Interviewer: The target is an ABM domain-containing protein from Pseudomonas: MAIRRPLEHQLLIQSRPGHEAALAELLDRLISAAHQLPGCQSYEVQLPATTSDVWRLRGRWADSASLEAYLELPEQHLLGEIFERHALSLQACIDEAPSLGHTYREAS

The starting nanobody, numbered sequentially along its chain, is: QVQLQESGGGLVQPGGSLRLSCAASGSISRFFAIGWYRQPPGKQREWVATIFFFGRIQYADSVKGRFAISRDNAKNTVYLQMNDLKPEDTAVYYCNAEDMSRESWGQGTQVTVSS

This is the structural model for those sequences.
Amino acid sequence: MAIRRPLEHQLLIQSRPGHEAALAELLDRLISAAHQLPGCQSYEVQLPATTSDVWRLRGRWADSASLEAYLELPEQHLLGEIFERHALSLQACIDEAPSLGHTYREAS
Amino acid sequence: QVQLQESGGGLVQPGGSLRLSCAASGSISRFFAIGWYRQPPGKQREWVATIFFFGRIQYADSVKGRFAISRDNAKNTVYLQMNDLKPEDTAVYYCNAEDMSRESWGQGTQVTVSS
């Protein structure tokens, strides 16, 4: 049976030095596409702190079907470009989103 | 935890082809990366190929141009097409699926290329 609870998809991207502007531009295009999907409950990006080169993206999706629609977006090719040209590393995972009434402690 | 089951191994002559399958018990589109590893007789397990959820593919130098990884999300299956097989490709081949928090391995399928 498909999961009917909200899901969170996270990306951790370690940027190459000097590539922050290019990375931000590509991420903006991906995030804009994600926000247009009906099941996108939120999509946030945390920019690196002064002493960090790690970007964290968090997308909250209403259900499994909504997350699958996001993963199948043509704009996912932008992550391929980031992976190849603008990142030292890229990681992703899927977790169940927190229950209603709680938000992530970190704001976008 | 997703269960992975490899199949398609066997005995083949040098120059031959095999297609390995890795069937998953659940959705494979959610994993960051799915890949193939192999363990030749008496040697350490070595990486062969990876397909990322965003479609990028990577290969070990020793198999480039001969092997092709692909996936079918509707069937929850990843494939490894192996062409122009050589005796040094003899190994147990393992499927692996991962994200930041979990990793799953199959039980392996034997590929033997006669020398």
């Amino acid at each position: 049976m498909a999961i009917r609870r909200p899901l969170e998809h996270q990306l951790l991207i370690q940027s190459r030095p000097g590539h922050e502007a290019a990375l931000a531009e590509l991420l903006d295009r991906l995030i804009s596409a994600a926000h247009q999907l009906p099941g996108c409950q939120s999509y946030e990006v945390q920019l690196p702190a002064t002493t960090s080169d790690v970007w964290r993206l968090r997308g909250r999706w209403a259900d499994s079907a909504s997350l699958e629609a996001y993963l199948e977006l043509p704009e996912q090719h932008l992550l391929g470009e980031i992976f190849e040209r603008h990142a030292l590393s890229l990681q992703a995972c899927i977790d169940e989103a927190p229950s209603l009434g709680h938000t992530y402690r970190e704001a976008s | 935890q997703v269960q992975l089951q490899e199949s398609g191994g066997g005995l083949v002559q040098p120059g031959g082809s095999l297609r390995l399958s890795c069937a998953a018990s659940g959705s494979i589109s959610r994993f960051f990366a799915i890949g193939w590893y192999r363990q030749p007789p008496g040697k350490q397990r070595e990486w062969v190929a990876t397909i990322f959820f965003f479609g990028r593919i990577q290969y070990a130098d020793s198999v480039k141009g001969r092997f092709a990884i692909s996936r079918d999300n509707a069937k929850n299956t990843v494939y490894l097409q192996m062409n122009d097989l050589k005796p040094e490709d003899t190994a147990v081949y393992y499927c692996n699926a991962e994200d930041m928090s979990r990793e799953s391995w199959g039980q392996g399928t034997q590929v033997t290329v006669s020398s």

How does it sit?

Designer: The binder's CDR2 phenylalanines lie against the target's helices, around L71, L79 and F83. CDR1 hydrogen-bonds to target E68, while M100 in CDR3 pairs backbones with the target's strand at A92. All structures and binding changes here are computed by prediction, not measured.

Interviewer: Round one is R56L. This CDR2 arginine hydrogen-bonds to the target's G80 backbone and forms a salt bridge with E84. Keep or toss?

Designer: Keep; predicted binding improves, making this the running best. Leucine gives up those bonds and rests against target F83 and E84. A compact hydrophobic group probably suits this helix face better than a flexible charge.

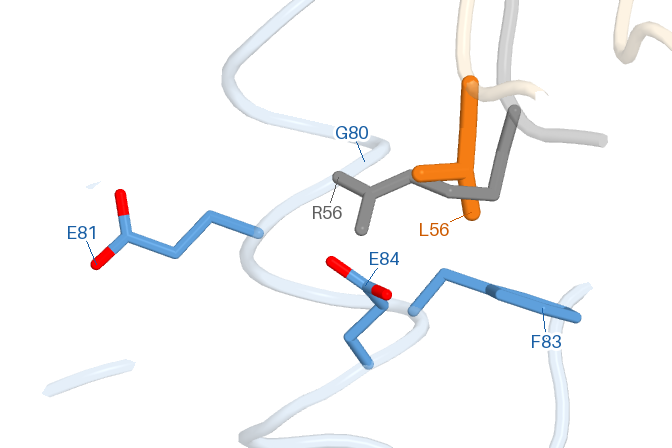
R56L beside target G80, F83 and E84, with the old side chain gray, the new one orange and target residues blue. Each close-up shows one of several predicted models, with close polar atoms joined by dashes; the text goes by what most predictions agree on, which may be fewer bonds.

Interviewer: Next come F53Y and I57T in CDR2. F53 touches target H9, L71, L79 and A92; I57 has no regular partner. How would you categorise them?

Designer: Affinity-reducing, as modelled, so both go. Tyrosine retains only L71 and L79, and threonine stays unengaged. Either swap could be responsible.

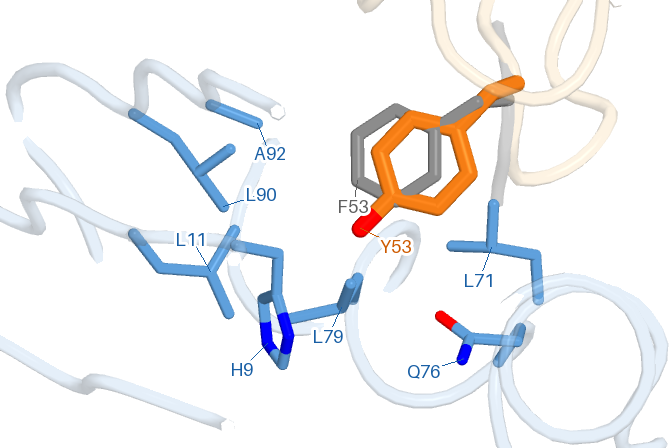
F53Y with target H9, L71, L79 and A92.

Interviewer: S27G removes the CDR1 hydroxyl that bonds to target E68. Where does it stand against the running best?

Designer: Far behind in predicted binding, with no reliable docking. Besides losing that bond, glycine may loosen the loop.

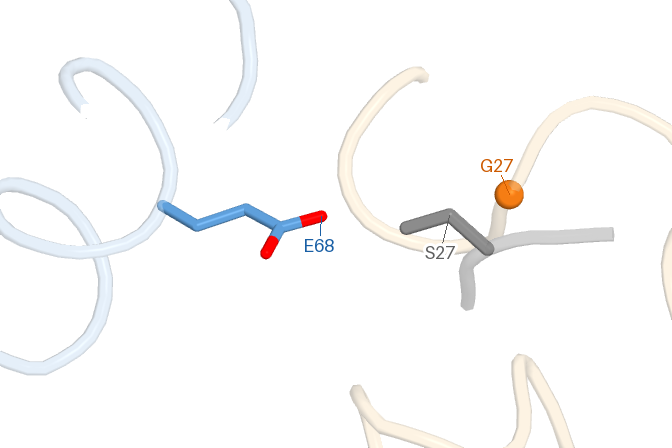
S27G near target E68.

Interviewer: Now S27T, F53M and F54L. S27 bonds to target E68, F53 sits by L71 and L79, and F54 covers Q76, L79, G80 and F83. Does this reduce binding?

Designer: Yes, sharply in the prediction, which finds no convincing placement. Losing both rings may leave the helices poorly covered, but no swap is isolated.

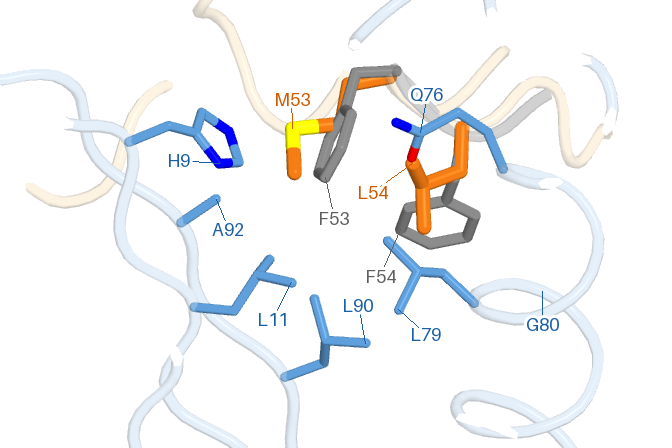
F53M and F54L, overlaid on the earlier pose, near target L11, L79 and G80.

Interviewer: F53Y returns with S101Y. F53 has the same neighbours, and S101 in CDR3 has no lasting contact. Would this mature affinity?

Designer: Yes, predicted affinity rises greatly, and both carry forward. Y53 adds target I94, and Y101 meets C93. The binder shifts, its R30 gaining a salt bridge to target D95 and its S27 losing the bond to E68. Since F53Y fared poorly with another partner, Y101 may drive the gain, though neither appears alone.

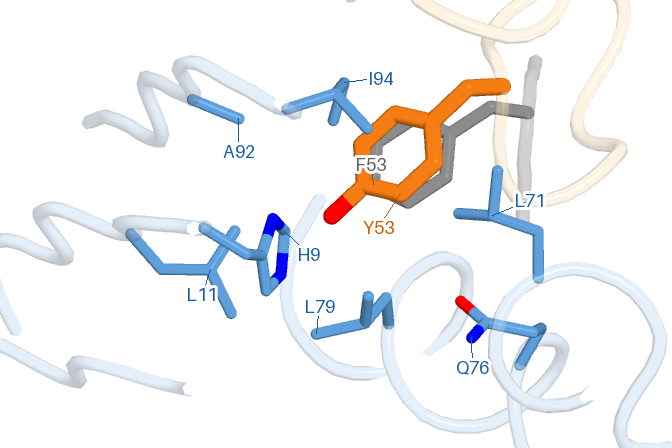
F53Y among target H9, L71, L79, A92 and I94.

Interviewer: Take S27Q, F54Y and M100Y. S27 now grazes target E68, F54 covers the helix, and M100 lies along L12 and Q91 through C93. Keep or toss?

Designer: Toss; predicted binding collapses, leaving no dependable pose. The larger side chains may crowd the interface, but I can't say which matters.

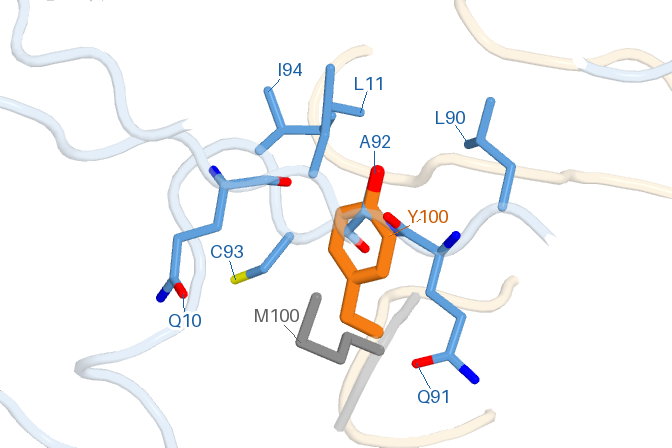
M100Y, overlaid on the earlier pose, near target Q91, A92 and C93.

Interviewer: What category fits R30V, F32I and Y101D? In CDR1, R30 forms salt bridges with target E68 and D95, and F32 touches L90 through A92. Y101 contacts C93.

Designer: Strongly affinity-reducing, by prediction, with the docking uncertain. Removing a positive charge and adding a negative one probably suits this acidic surface badly, and both rings go too.

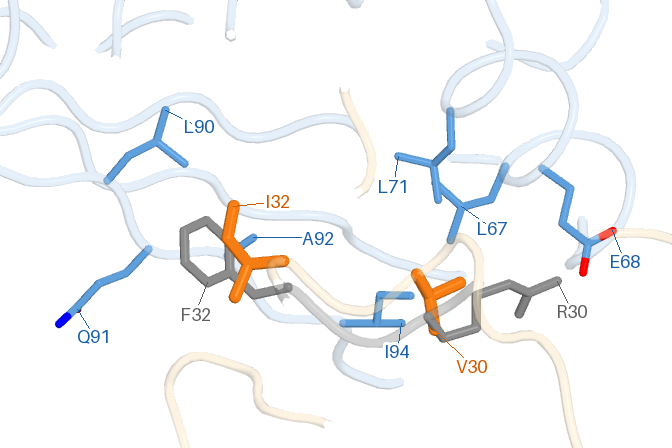
R30V and F32I near target E68, L71, L90 and A92.

Interviewer: With Y53M and D99W, we change the ring by target L71, L79 and I94, and a CDR3 aspartate that skims A92 and C93. Where does that stand?

Designer: Far behind the running best, computationally, with no trustworthy arrangement. Methionine may fill the ring's space poorly, or tryptophan may be too bulky.

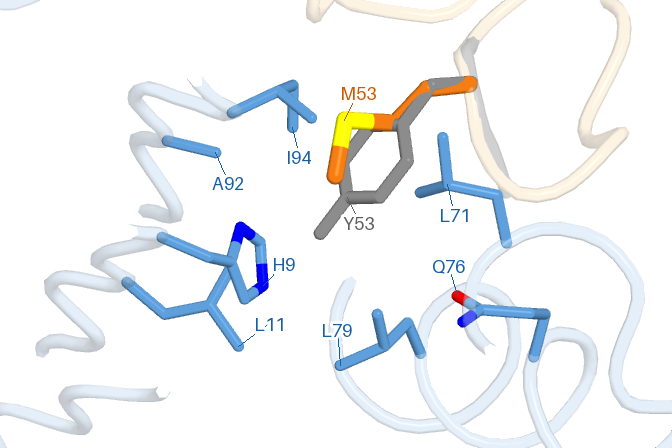
Y53M, overlaid on the earlier pose, among target L71, L79 and I94.

Interviewer: Consider S29I and F31Y in CDR1, plus E103D in CDR3. S29 bonds to target E68, F31 brushes I94, and E103 is unengaged. Do they reduce binding?

Designer: No, predicted binding increases, and all three stay. Y31 takes over the bond to E68 and leans on L71 and I94. As the pose shifts, binder R30 pairs with target E72. I29 and D103 make no lasting contact, so Y31 is the likeliest contributor, though that is an inference.

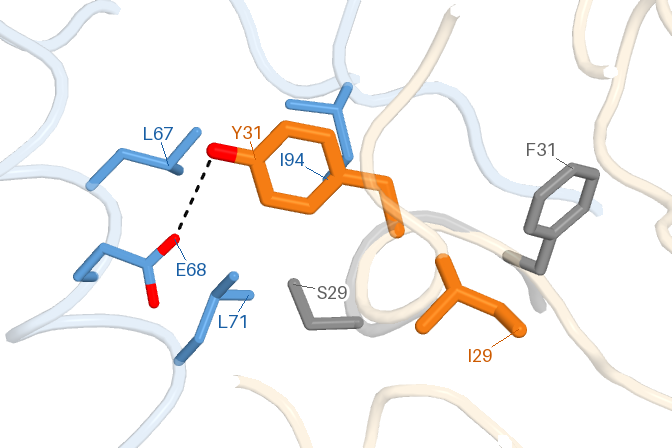
F31Y and S29I near target E68, L71 and I94.

Interviewer: Next are R30N, M100N and Y101R. R30 holds target L71 and E72, M100 spans Q10 through L12 and Q91 through C93, and Y101 touches C93. Is this affinity-maturing?

Designer: No, it severely erodes predicted affinity. The binder moves: N30 touches only target I94, N100 only C93, and R101 disengages. Losing the salt bridge, backbone pairing and hydrophobic cover together plausibly explains it.

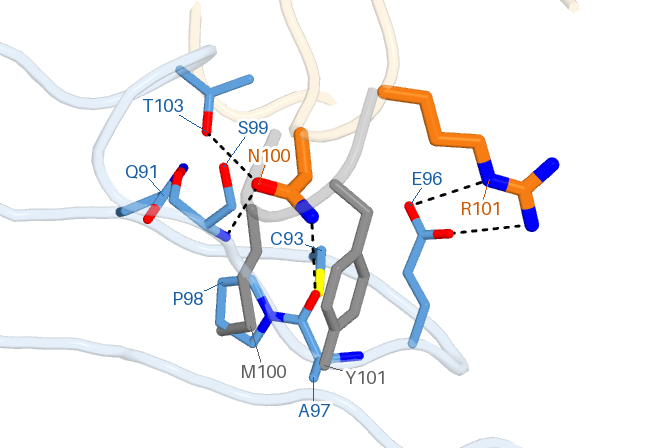
M100N and Y101R near target Q91, C93 and E96.

Interviewer: A33N changes a CDR1 residue with no stable target contact. Keep or toss?

Designer: Either; predicted binding is about the same, so the running best retains alanine. Asparagine finds no partner either, and the CDR2 rings lose a little contact at no evident cost.

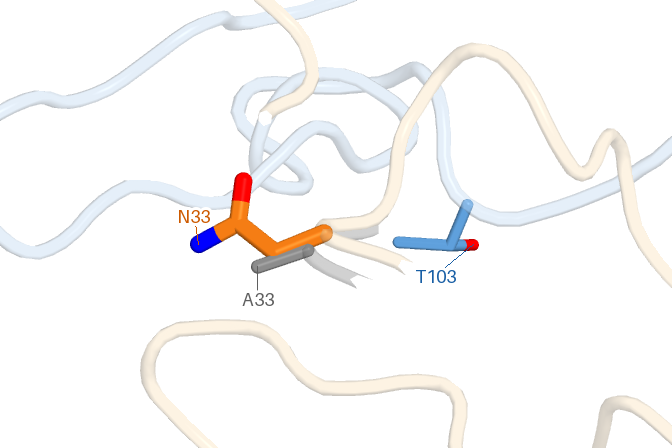
A33N with target T103.

Interviewer: How would you categorise D99N? The aspartate only skims target A92 and C93.

Designer: Affinity-enhancing in the model, and it joins the running best. N99 hydrogen-bonds to target E96 and makes a backbone bond with R105. The pose shifts, and binder M100 and Y101 reach target Y104, although Y31 loses its bond to E68. A neutral amide can probably approach E96 where a carboxylate would be repelled.

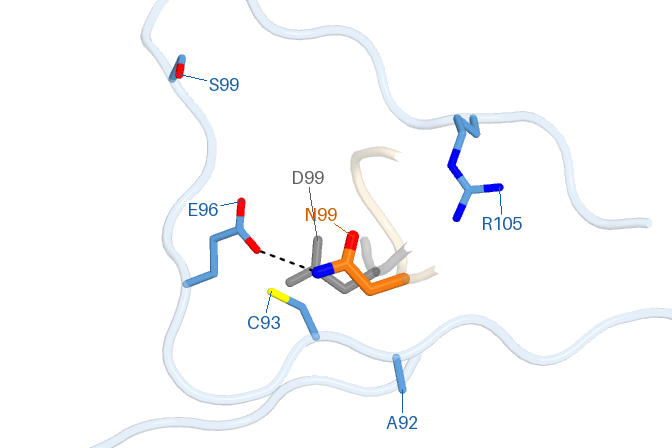
D99N near target C93, E96 and R105.

Interviewer: Now Y101R alone. The tyrosine bonds to target Q10 and H102 and nestles among C93, E96 through P98, and Y104. Where does it land?

Designer: Behind the running best in predicted binding. Arginine merely grazes Q10 and C93, and neighbouring contacts with Y104 and R105 vanish. The target's loop seems to favor a broad ring over a positive charge.

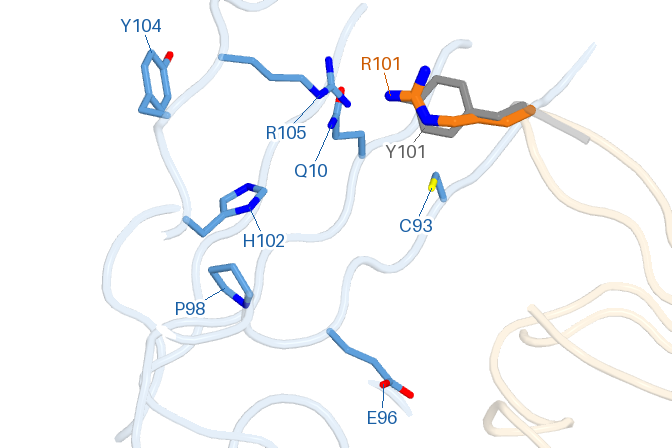
Y101R near target Q10, C93, P98 and Y104.

Interviewer: Take F54V, L56R and N99Y. F54 contacts target Q76, L79, G80 and L90; L56 touches G80, F83 and E84; N99 bonds to E96 and R105. Does binding fall?

Designer: Yes, steeply as computed, with no credible docking. This undoes two favorable swaps and removes a ring, so several causes are possible.

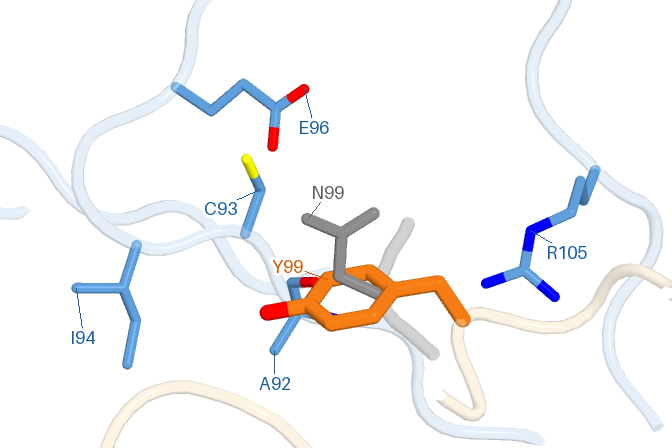
N99Y, overlaid on the earlier pose, near target E96 and R105.

Interviewer: Would N99A, trimming that partner of target E96 and R105, mature affinity?

Designer: No, predicted affinity drops heavily. Alanine makes no lasting contact, the pose shifts, and binder E98 and M100 release target R105 and Y104. The amide itself therefore seems to matter, beyond simply removing a charge.

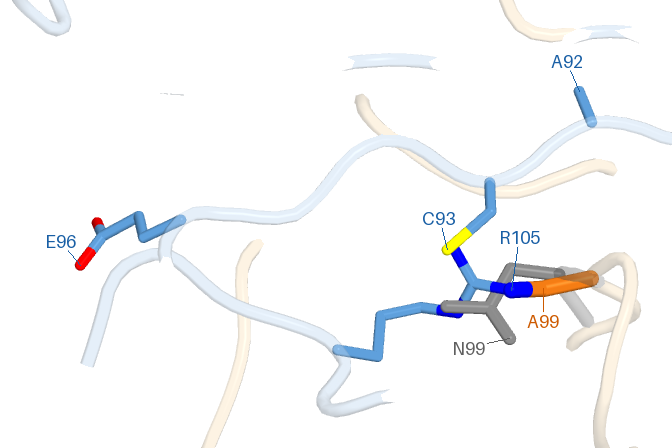
N99A near target C93, E96 and R105.

Interviewer: Y31N replaces the ring lying on target L67, L71, I94 and D95. Keep or toss?

Designer: Toss; modelled binding is much worse, and the placement becomes unreliable. Asparagine is probably too small and polar for this largely hydrophobic patch.

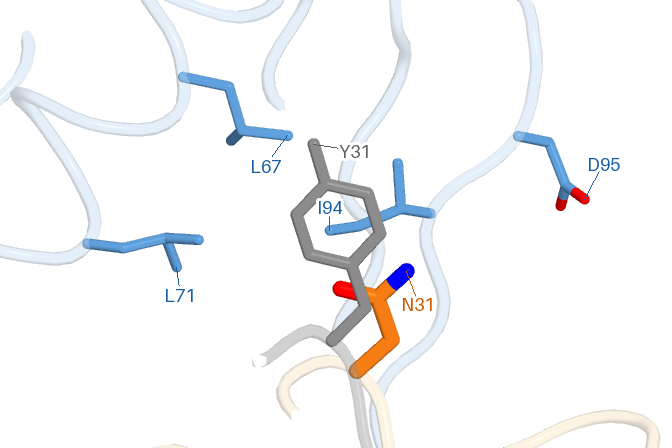
Y31N among target L67, L71, I94 and D95.

Interviewer: And the category for F54L alone, where the ring meets target Q76, L79, G80 and L90?

Designer: Strongly affinity-reducing in the prediction, with no well-defined complex. Hydrophobicity alone seems insufficient. Target G80 has no side chain, which may leave a surface that a flat ring covers better than branched leucine.

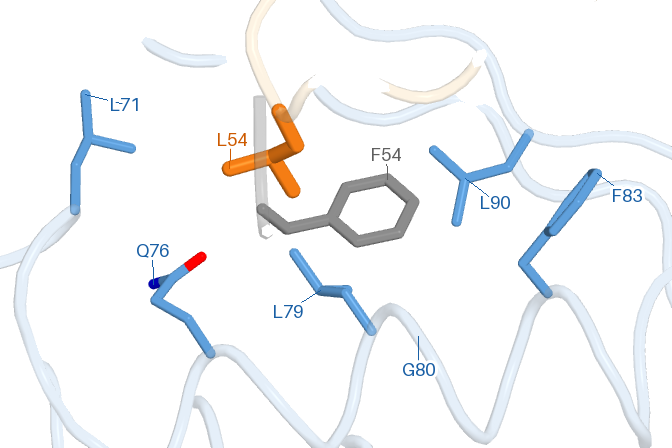
F54L near target Q76, L79, G80 and L90.

Interviewer: N99Q and Y101R change the partner of target E96 and R105, and the ring beside P98 and Y104. Where does the pair stand?

Designer: Far behind the running best in predicted binding. Q99 turns to target C93 and the I94 backbone, while R101 disengages. Y101R alone costs less, suggesting that the longer amide also fits poorly.

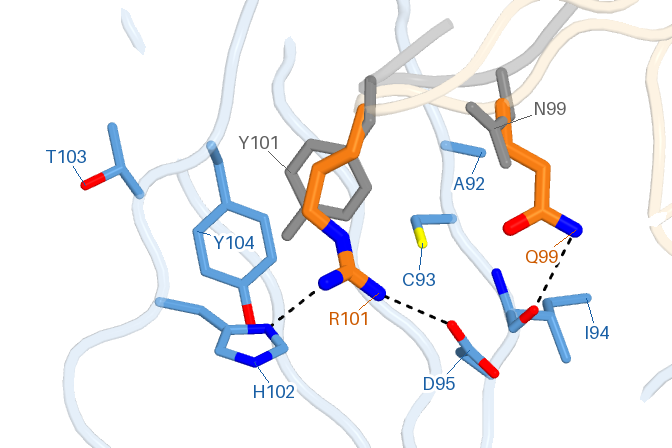
N99Q and Y101R near target C93, I94 and Y104.

Interviewer: Which design comes out best overall?

Designer: The one from round twelve, carrying S29I, F31Y, F53Y, R56L, D99N, S101Y and E103D. It has a confidently modelled interface and is predicted to bind far better than the start: QVQLQESGGGLVQPGGSLRLSCAASGSIIRYFAIGWYRQPPGKQREWVATIFYFGLIQYADSVKGRFAISRDNAKNTVYLQMNDLKPEDTAVYYCNAENMYRDSWGQGTQVTVSS

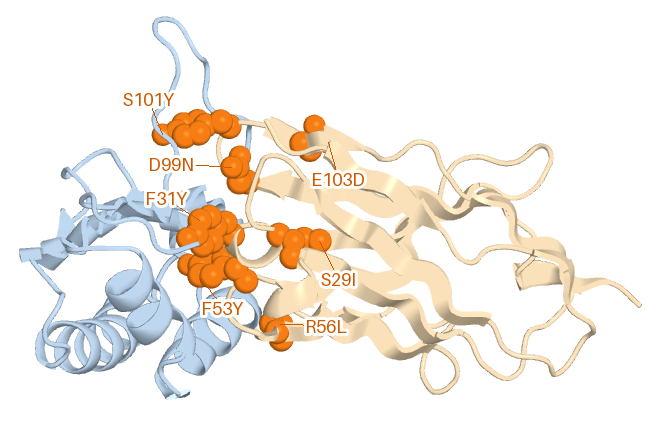
The final complex, with the target pale blue, the binder pale orange and side chains differing from the start as orange spheres.

Interviewer: So what does this target want from a binder?

Designer: On the target's helices, the predictions favor hydrophobic cover: binder rings at 31 and 53 around target L71 and I94, phenylalanine at 54 over G80, and leucine at 56 beside F83. Along the target's strands and the loop beyond, they favor asparagine at binder position 99 for E96, methionine at 100 pairing with A92, and tyrosine at 101 against P98 and Y104.

Binder R30, E98 and R102 supply complementary charges for target E72, R105 and E96. Those roles, like the side-chain preferences at 53 and 100, are not isolated by any single swap.

The predictions argue against shrinking the rings at 31 or 54, placing arginine at 56 or 101, changing the length or charge of the amide at 99, and, at least in the early pose, glycine at 27.